Biochemist: The target is glucose 1-dehydrogenase from Lactobacillales, possibly a single domain of it, and the binder is a nanobody.
Target sequence: MGKLANKVAIVTGGASGIGKGIAELYAKEGAKVVVADYNLAGAQAVVQAIETNGGIATAFEVDVAVNAKMLALVHYAINTYGTIDILVNNAGIMDHNEPVAEIQTEKFEHIFAVNVYSVMYGMRAVVDYWLAEDKPGNIINVTSIGGLLTGVAGTTYTASKHAVTAMTKSTAFMYVNKGIRVNGIAPGGVATNIASTMTDLSDFGNSRIGQVAALNPRIGQPNEIATVAVFLASDDASFVTGTIIVADGGFTAGLL
Starting nanobody: QVQLVESGGGLVQAGGSLRLSCAASGADVTFADMTWFRQAPGKEREFVAAVNFGDGRTTYLPSVKGRFTISRDNAKNTVYLQMSSLKPEDTAVYYCGGELATVTFGGSSPYYWGQGTQVTVSS

Predicted structure:
Amino acid sequence: MGKLANKVAIVTGGASGIGKGIAELYAKEGAKVVVADYNLAGAQAVVQAIETNGGIATAFEVDVAVNAKMLALVHYAINTYGTIDILVNNAGIMDHNEPVAEIQTEKFEHIFAVNVYSVMYGMRAVVDYWLAEDKPGNIINVTSIGGLLTGVAGTTYTASKHAVTAMTKSTAFMYVNKGIRVNGIAPGGVATNIASTMTDLSDFGNSRIGQVAALNPRIGQPNEIATVAVFLASDDASFVTGTIIVADGGFTAGLL
Amino acid sequence: QVQLVESGGGLVQAGGSLRLSCAASGADVTFADMTWFRQAPGKEREFVAAVNFGDGRTTYLPSVKGRFTISRDNAKNTVYLQMSSLKPEDTAVYYCGGELATVTFGGSSPYYWGQGTQVTVSS
Repeated sequence: MGKLANKVAIVTGGASGIGKGIAELYAKEGAKVVVADYNLAGAQAVVQAIETNGGIATAFEVDVAVNAKMLALVHYAINTYGTIDILVNNAGIMDHNEPVAEIQTEKFEHIFAVNVYSVMYGMRAVVDYWLAEDKPGNIINVTSIGGLLTGVAGTTYTASKHAVTAMTKSTAFMYVNKGIRVNGIAPGGVATNIASTMTDLSDFGNSRIGQVAALNPRIGQPNEIATVAVFLASDDASFVTGTIIVADGGFTAGLL
Repeated sequence: QVQLVESGGGLVQAGGSLRLSCAASGADVTFADMTWFRQAPGKEREFVAAVNFGDGRTTYLPSVKGRFTISRDNAKNTVYLQMSSLKPEDTAVYYCGGELATVTFGGSSPYYWGQGTQVTVSS
């Protein structure tokens, strides 16, 4: 029996990167996992890997920026597995390190829709369910060290992740007496394997961010975030709520 | 601009074999893993096989396990699908997809798709 035995979890952005790592490790720990992603085929590949290892999962195609689709995701989890115990809000997109003068309004709005509104939609949907059913619940929001300080991404991404940090703390506070725990994980730089250089970065933004990069001792792997997500989802974290756990290999230890 | 290009499809008799390949081009990028999918007419895309580029671990759709073999060439960012003992129900457009190996600070890794190659298995 694993640490999450018989729990039902939704993981958004579960087809790749950190979300894939969380989905796979949750299933290994005995959870039934809805792997939710815009990329249905990628989510199906994760489900197949989980099932090959004896786990239980299903794939669900979702645009997290659309409230109706987030509601459908939560209803799907309940209809498929009978309940929802854990929501992991992991879906998110980076900017291209743009400083404020280079921000395009439409890109700003899109990043906020994916990174911020999706978290509100998901949290509202599961909290509504838990309150109506008088059930405990657990939310884990994948934020970023860019949600606690600046210097690792552009202005839009940084603002979006600070908003998620605020919503995490506020929601934990509001529902602390309802058996609902809400925590965040702030990753540092995480790579899925051997890292590639991103293209189309702002030259000005990259030059500023590059001055901070020398403090980063190393790049982490998705599993190194996934183990924190397991802890926060488990009964071992029963006294932990309203906090953001930094998982960055020490990158920000001298800055926060 | 990163592109994934599939090749090796075609018409084959039941019981026959084909080898598909999928190559990355257009930019100097590395993939974390690569996956074959297929889509038959009127059906949803279906996972077929995947390979992790870091450790070589493979995963297969149960109905193709033992008949299909996925393999990789990390030096060329290329993945192959050796298909044998082909059946009419294997008829589909076969797509490759790949998750980019990149560094994020809490964001998602980019994912790329090829245009597909047709495999037709006649009885």
The gains, losses and ties discussed here, like the structures, are computational estimates, not measurements.

Biochemist: Counting residues straight along the chain, the first mutation is D33H, in CDR1 of the binder. Does predicted binding to the target go down after it?

Structural biologist: Yes, it is predicted to go down. In the parent, the binder's Asp33 forms a salt bridge with the target's Lys20. Histidine is neutral or partly positive, so it can't offer the negative charge that a lysine attracts, and that probably explains the loss. The model doesn't place the variant with confidence, so any new contacts stay unknown. The starting design remains the parent.

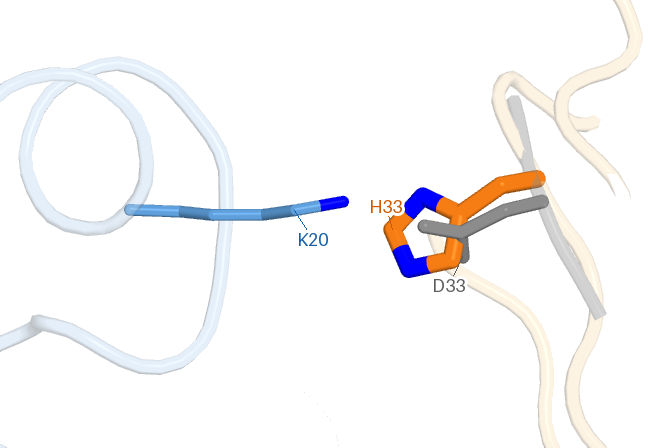
Close-up of D33H near the target's Lys20, with the old side chain in gray, the new one in orange and the target in blue. Each close-up shows one of several predicted models, with close polar atoms joined by dashes; only those that persist from model to model count as bonds in the text.

Biochemist: The next step goes to the middle of CDR3, with F105G. Is that variant likely to gain or lose affinity?

Structural biologist: Likely to lose affinity, and by a large margin in the predictions. Phe105 is the parent's deepest point of contact: its ring lies against the target's Ile145, Val152, Gly188, Gly189 and Phe251, while its backbone hydrogen-bonds to Ser144 and Tyr157. Glycine has no side chain to fill that greasy site, which is the likely reason. The variant has no reliable modelled position, and the parent is unchanged.

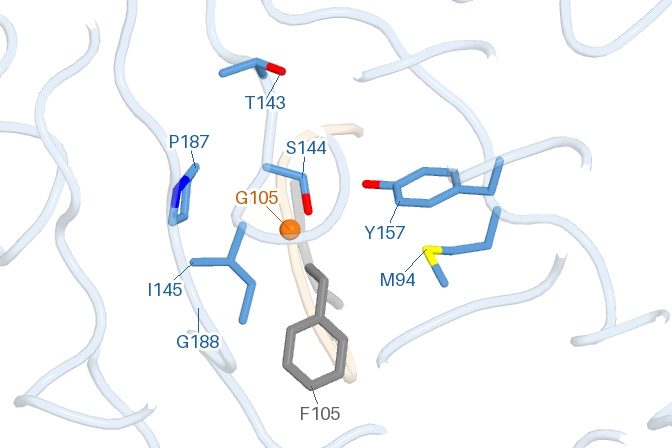
Close-up of F105G with the target's Met94, Thr143, Ser144, Ile145, Tyr157, Pro187 and Gly188.

Biochemist: Back in CDR1, there is T30L. How does it bind compared with the parent?

Structural biologist: More weakly, according to the predictions. Thr30 gives a backbone hydrogen bond to the target's Ser196. Leucine has a backbone too, so the bond isn't ruled out by the mutation itself. What changes is the side chain, from small and polar to bulky and greasy, and that may suit this polar spot poorly. With no trustworthy placement of Leu30, the contacts can't settle it. The parent stays.

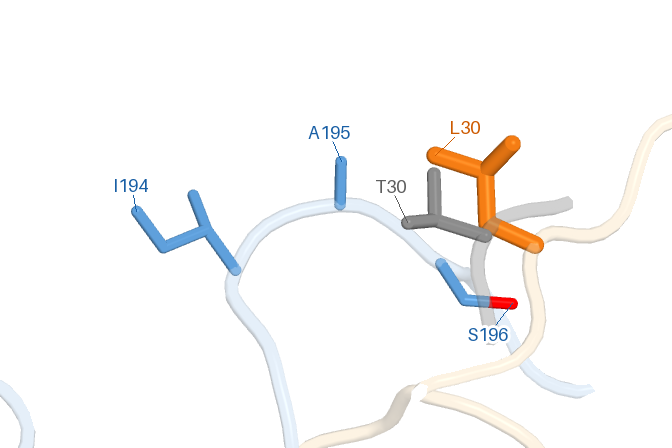
Close-up of T30L with the target's Ile194, Ala195 and Ser196.

Biochemist: I'm deciding whether to order F105L, which returns to the CDR3 phenylalanine but keeps a greasy side chain. Better or worse than the parent?

Structural biologist: Worse; predicted binding drops sharply. Leucine is hydrophobic, yet it is smaller than phenylalanine and has no aromatic ring. Set beside the glycine result, this suggests that greasiness alone isn't enough against Ile145, Val152 and Phe251 of the target, and that the size and flatness of a ring matter. The new side chain's position is uncertain, so that is an inference. The parent is kept.

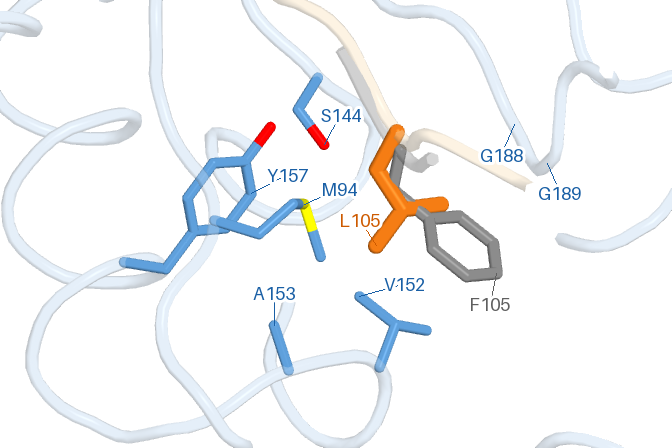
Close-up of F105L with the target's Met94, Ser144, Val152, Ala153, Tyr157, Gly188 and Gly189.

Biochemist: Next door, G106A adds a single methyl group. Does predicted binding go down?

Structural biologist: Yes, and by a lot. Gly106 sits in a crowded place, lightly touching the target's Ile18, Asn90, Val142, Thr143, Tyr157, Lys161 and Pro187. With that many neighbors, there is probably little room for even one extra carbon. The model gives no dependable view of Ala106, so a clash is suspected rather than seen. The parent doesn't change.

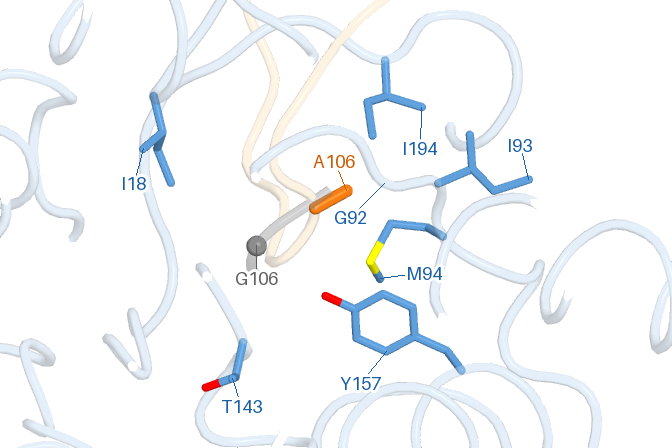
Close-up of G106A with the target's Ile18, Gly92, Ile93, Met94, Thr143, Tyr157 and Ile194.

Biochemist: In CDR2, assess F53S. Gain or loss of affinity?

Structural biologist: A loss is likely, and the predicted drop is large. Phe53 has only a slight contact with the target's Asn193, so the contacts alone don't account for the size of the effect. Serine is much smaller and lacks the aromatic surface, which may matter to the shape of the binder as well as to the target. The variant isn't confidently placed, and the parent holds.

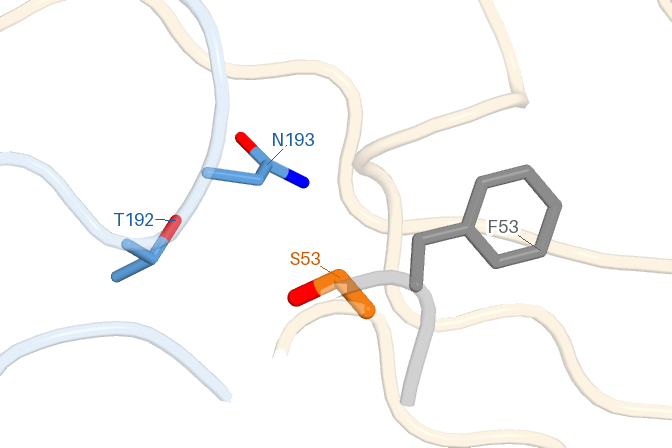
Close-up of F53S with the target's Thr192 and Asn193.

Biochemist: Now L100D, near the start of CDR3. How does it compare with the parent?

Structural biologist: It is expected to bind more weakly. Leu100 lightly touches the target's Thr192 and Ser196. Aspartate replaces a greasy side chain with a charged one, and neither of those target residues carries a positive charge to reward it. That is a plausible reason, though no confident structure of the variant supports it. The parent remains.

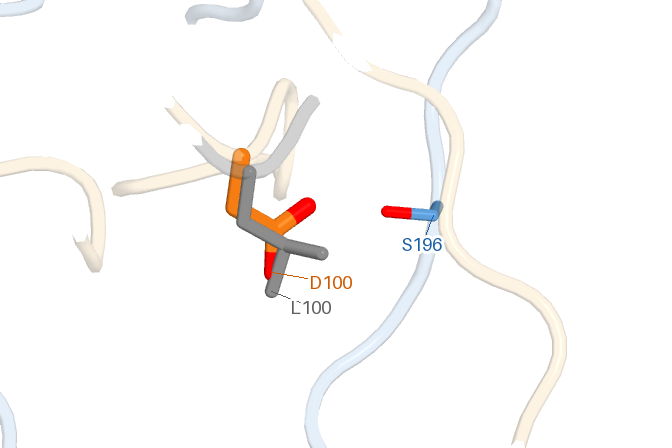
Close-up of L100D with the target's Ser196.

Biochemist: Y111D puts the same acidic residue near the end of CDR3. Would ordering it get me better or worse binding?

Structural biologist: Worse, with a large predicted drop. Tyr111 makes a minor contact with the target's Asn39. The mutation removes a big aromatic ring and brings in a negative charge that asparagine, being neutral, can't pair with. Such a light contact doesn't fully explain so big a loss, and the variant's pose is unclear. The parent stays in place.

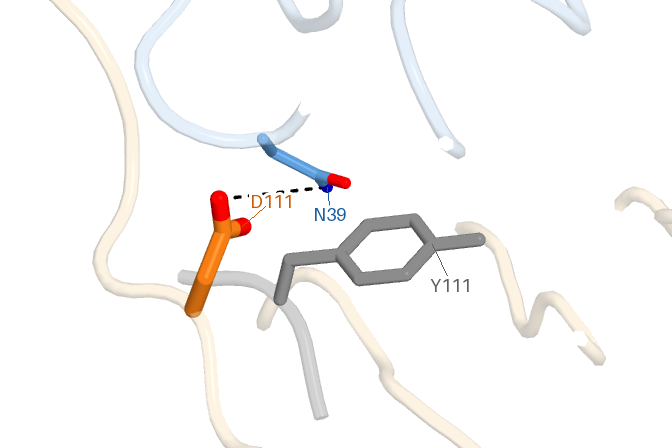
Close-up of Y111D with the target's Asn39.

Biochemist: Position 105 comes up again, this time as F105Y. Is predicted binding going down?

Structural biologist: No, it goes up instead. The modelled contacts are the same as before: backbone hydrogen bonds to the target's Ser144 and Tyr157, and the ring against Ile145, Val152, Gly188, Gly189 and Phe251. Tyrosine keeps the aromatic ring and adds a hydroxyl group, which the site evidently tolerates in the model. The contact list doesn't show where the extra affinity would come from. The variant with Tyr105 becomes the parent.

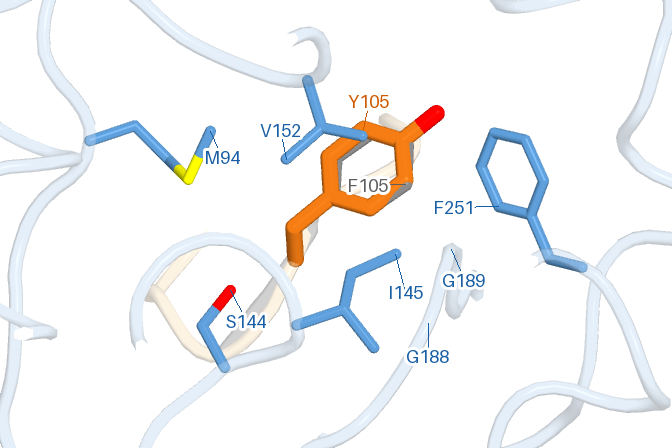
Close-up of F105Y with the target's Met94, Ser144, Ile145, Val152, Gly188, Gly189 and Phe251.

Biochemist: On that new parent, F53W swaps one CDR2 aromatic for a larger one. Gain or loss?

Structural biologist: Likely neither; the predicted affinity about holds. Phe53 only grazes the target's Asn193, whereas Trp53 lies more firmly against it. That fuller contact brings no predicted benefit. Together with the serine result, it suggests that an aromatic residue is useful here but that extra size isn't. The mutation isn't carried forward.

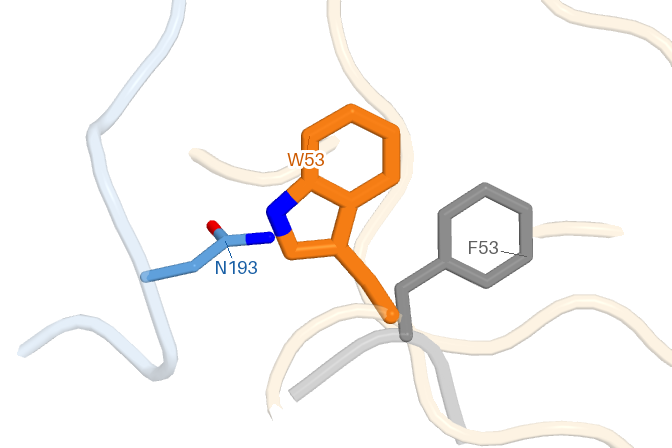
Close-up of F53W with the target's Asn193.

Biochemist: A32G trims a CDR1 side chain down to nothing. How does the variant bind compared with the parent?

Structural biologist: More tightly, in the predictions. Ala32 had a faint contact with the target's Thr192; Gly32 lightly meets both Thr192 and Asn193. The neighborhood shifts as well, with the binder's Thr30 and Ala101 now resting against Asn193. Removing the methyl may let the two chains come closer there. A32G joins F105Y in the parent.

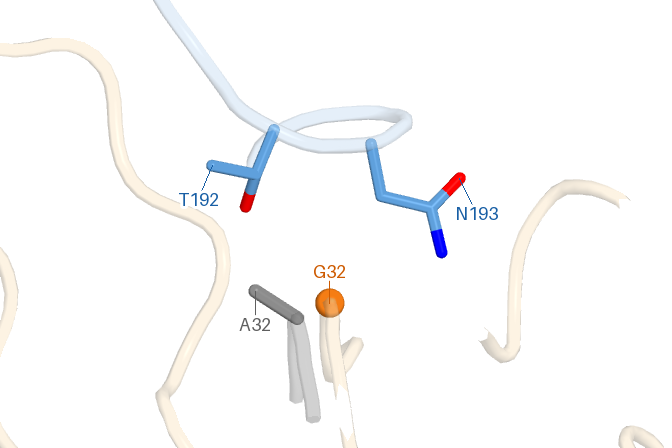
Close-up of A32G with the target's Thr192 and Asn193.

Biochemist: T35I is at the far end of CDR1. Better or worse, if I order it?

Structural biologist: Better, and the predicted improvement is large. Thr35 made only a weak contact with the target's Ala45. Ile35 settles against Ala41 instead. A larger, fully greasy side chain suits an alanine surface better than a polar threonine does, which is the likely source of the gain. The parent now carries F105Y, A32G and T35I.

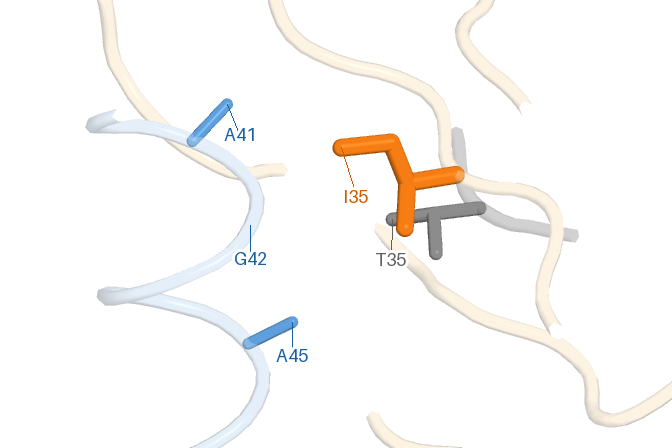
Close-up of T35I with the target's Ala41, Gly42 and Ala45.

Biochemist: V29S is also in CDR1. After it, does predicted binding go down?

Structural biologist: Yes, it falls a long way. Neither Val29 nor Ser29 has a lasting contact with the target, so the effect must be indirect. Elsewhere, the binder loses Thr30's contact with Asn193, Phe31's backbone hydrogen bond to Asn193 and Thr102's contact with Met198; Phe53 gains only Ile194. Perhaps the greasy valine helps hold the loop in shape and polar serine doesn't. The parent is retained.

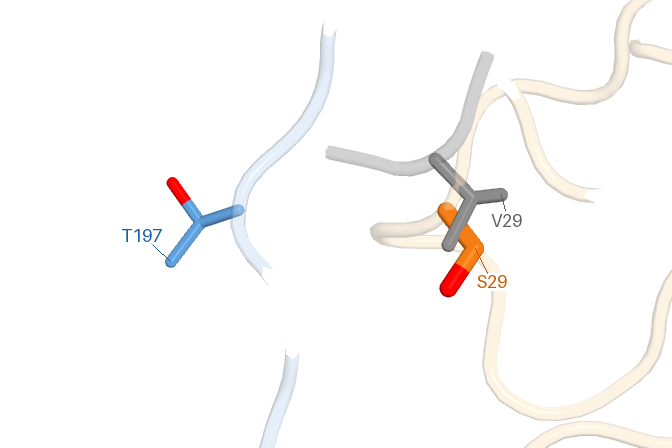
Close-up of V29S with the target's Thr197.

Biochemist: In CDR3, assess S108G for affinity.

Structural biologist: It is likely to lose affinity, and heavily. Ser108 holds the target's Gly92 twice, through a backbone-to-backbone hydrogen bond and through its side chain, which bonds to Gly92's backbone. Glycine keeps the first but has no side chain for the second. Contacts with Asn193 from Thr30 and Phe31, and with Asn39 from Trp113, vanish too. The missing hydroxyl is the simplest explanation. The parent is unchanged.

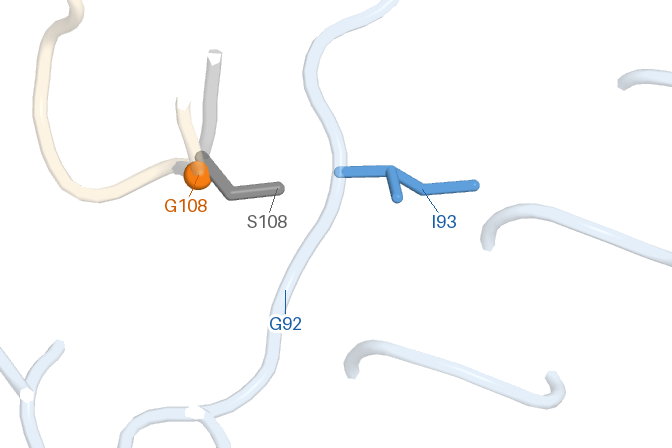
Close-up of S108G with the target's Gly92 and Ile93.

Biochemist: And D28T, at the start of CDR1: how does it bind next to the parent?

Structural biologist: More weakly, by the predictions. Asp28 lightly touches the target's Ser196 and Thr197, and Thr28 has no steady contact. The binder's Thr30, Phe31 and Ala101 all let go of Asn193, while Phe53 picks it up. Losing the negative charge may unsettle this end of the loop, but the contacts don't prove it. The parent stands.

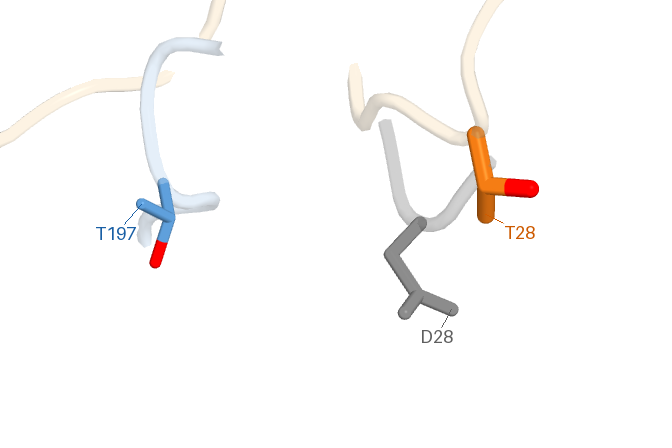
Close-up of D28T with the target's Thr197.

Biochemist: Which design comes out on top, then?

Structural biologist: The one carrying F105Y, A32G and T35I, predicted to bind far better than the starting nanobody.
Best design: QVQLVESGGGLVQAGGSLRLSCAASGADVTFGDMIWFRQAPGKEREFVAAVNFGDGRTTYLPSVKGRFTISRDNAKNTVYLQMSSLKPEDTAVYYCGGELATVTYGGSSPYYWGQGTQVTVSS

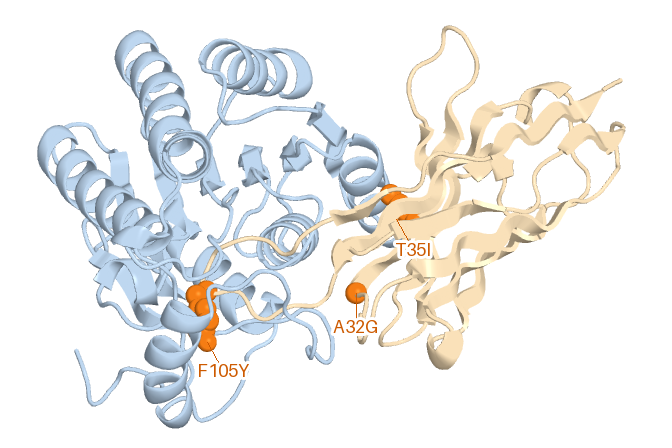
The whole final complex, with the target in pale blue, the binder in pale orange and the side chains that differ from the start as orange spheres.

Biochemist: What do the predictions say this target wants from a binder?

Structural biologist: Above all, they favor a CDR3 that reaches in with an aromatic residue at 105. Tyrosine ranks above phenylalanine there, while leucine and glycine fall far behind. Beside it, 106 should stay glycine, since even alanine costs a lot, and 108 should keep a serine whose side chain can reach Gly92's backbone.

In CDR1, they favor an acidic residue at 33 to pair with Lys20, glycine at 32 and a greasy isoleucine at 35 against Ala41. Thr30, Val29 and Asp28 are best left alone, although only one replacement was tried at each and the reasons are less certain. In CDR2, position 53 wants an aromatic residue, and phenylalanine does as well as tryptophan.

What to avoid is aspartate at 100 or 111, where the target offers no positive partner in the modelled contacts, and any shrinking of the side chain at 105. Other modelled contacts, such as Glu99 with Ser16 and Gly17, Val103 with Gly189 and Ile219, and Phe47 with Gln44, Ala45 and Gln48, look useful, but no mutation has probed them.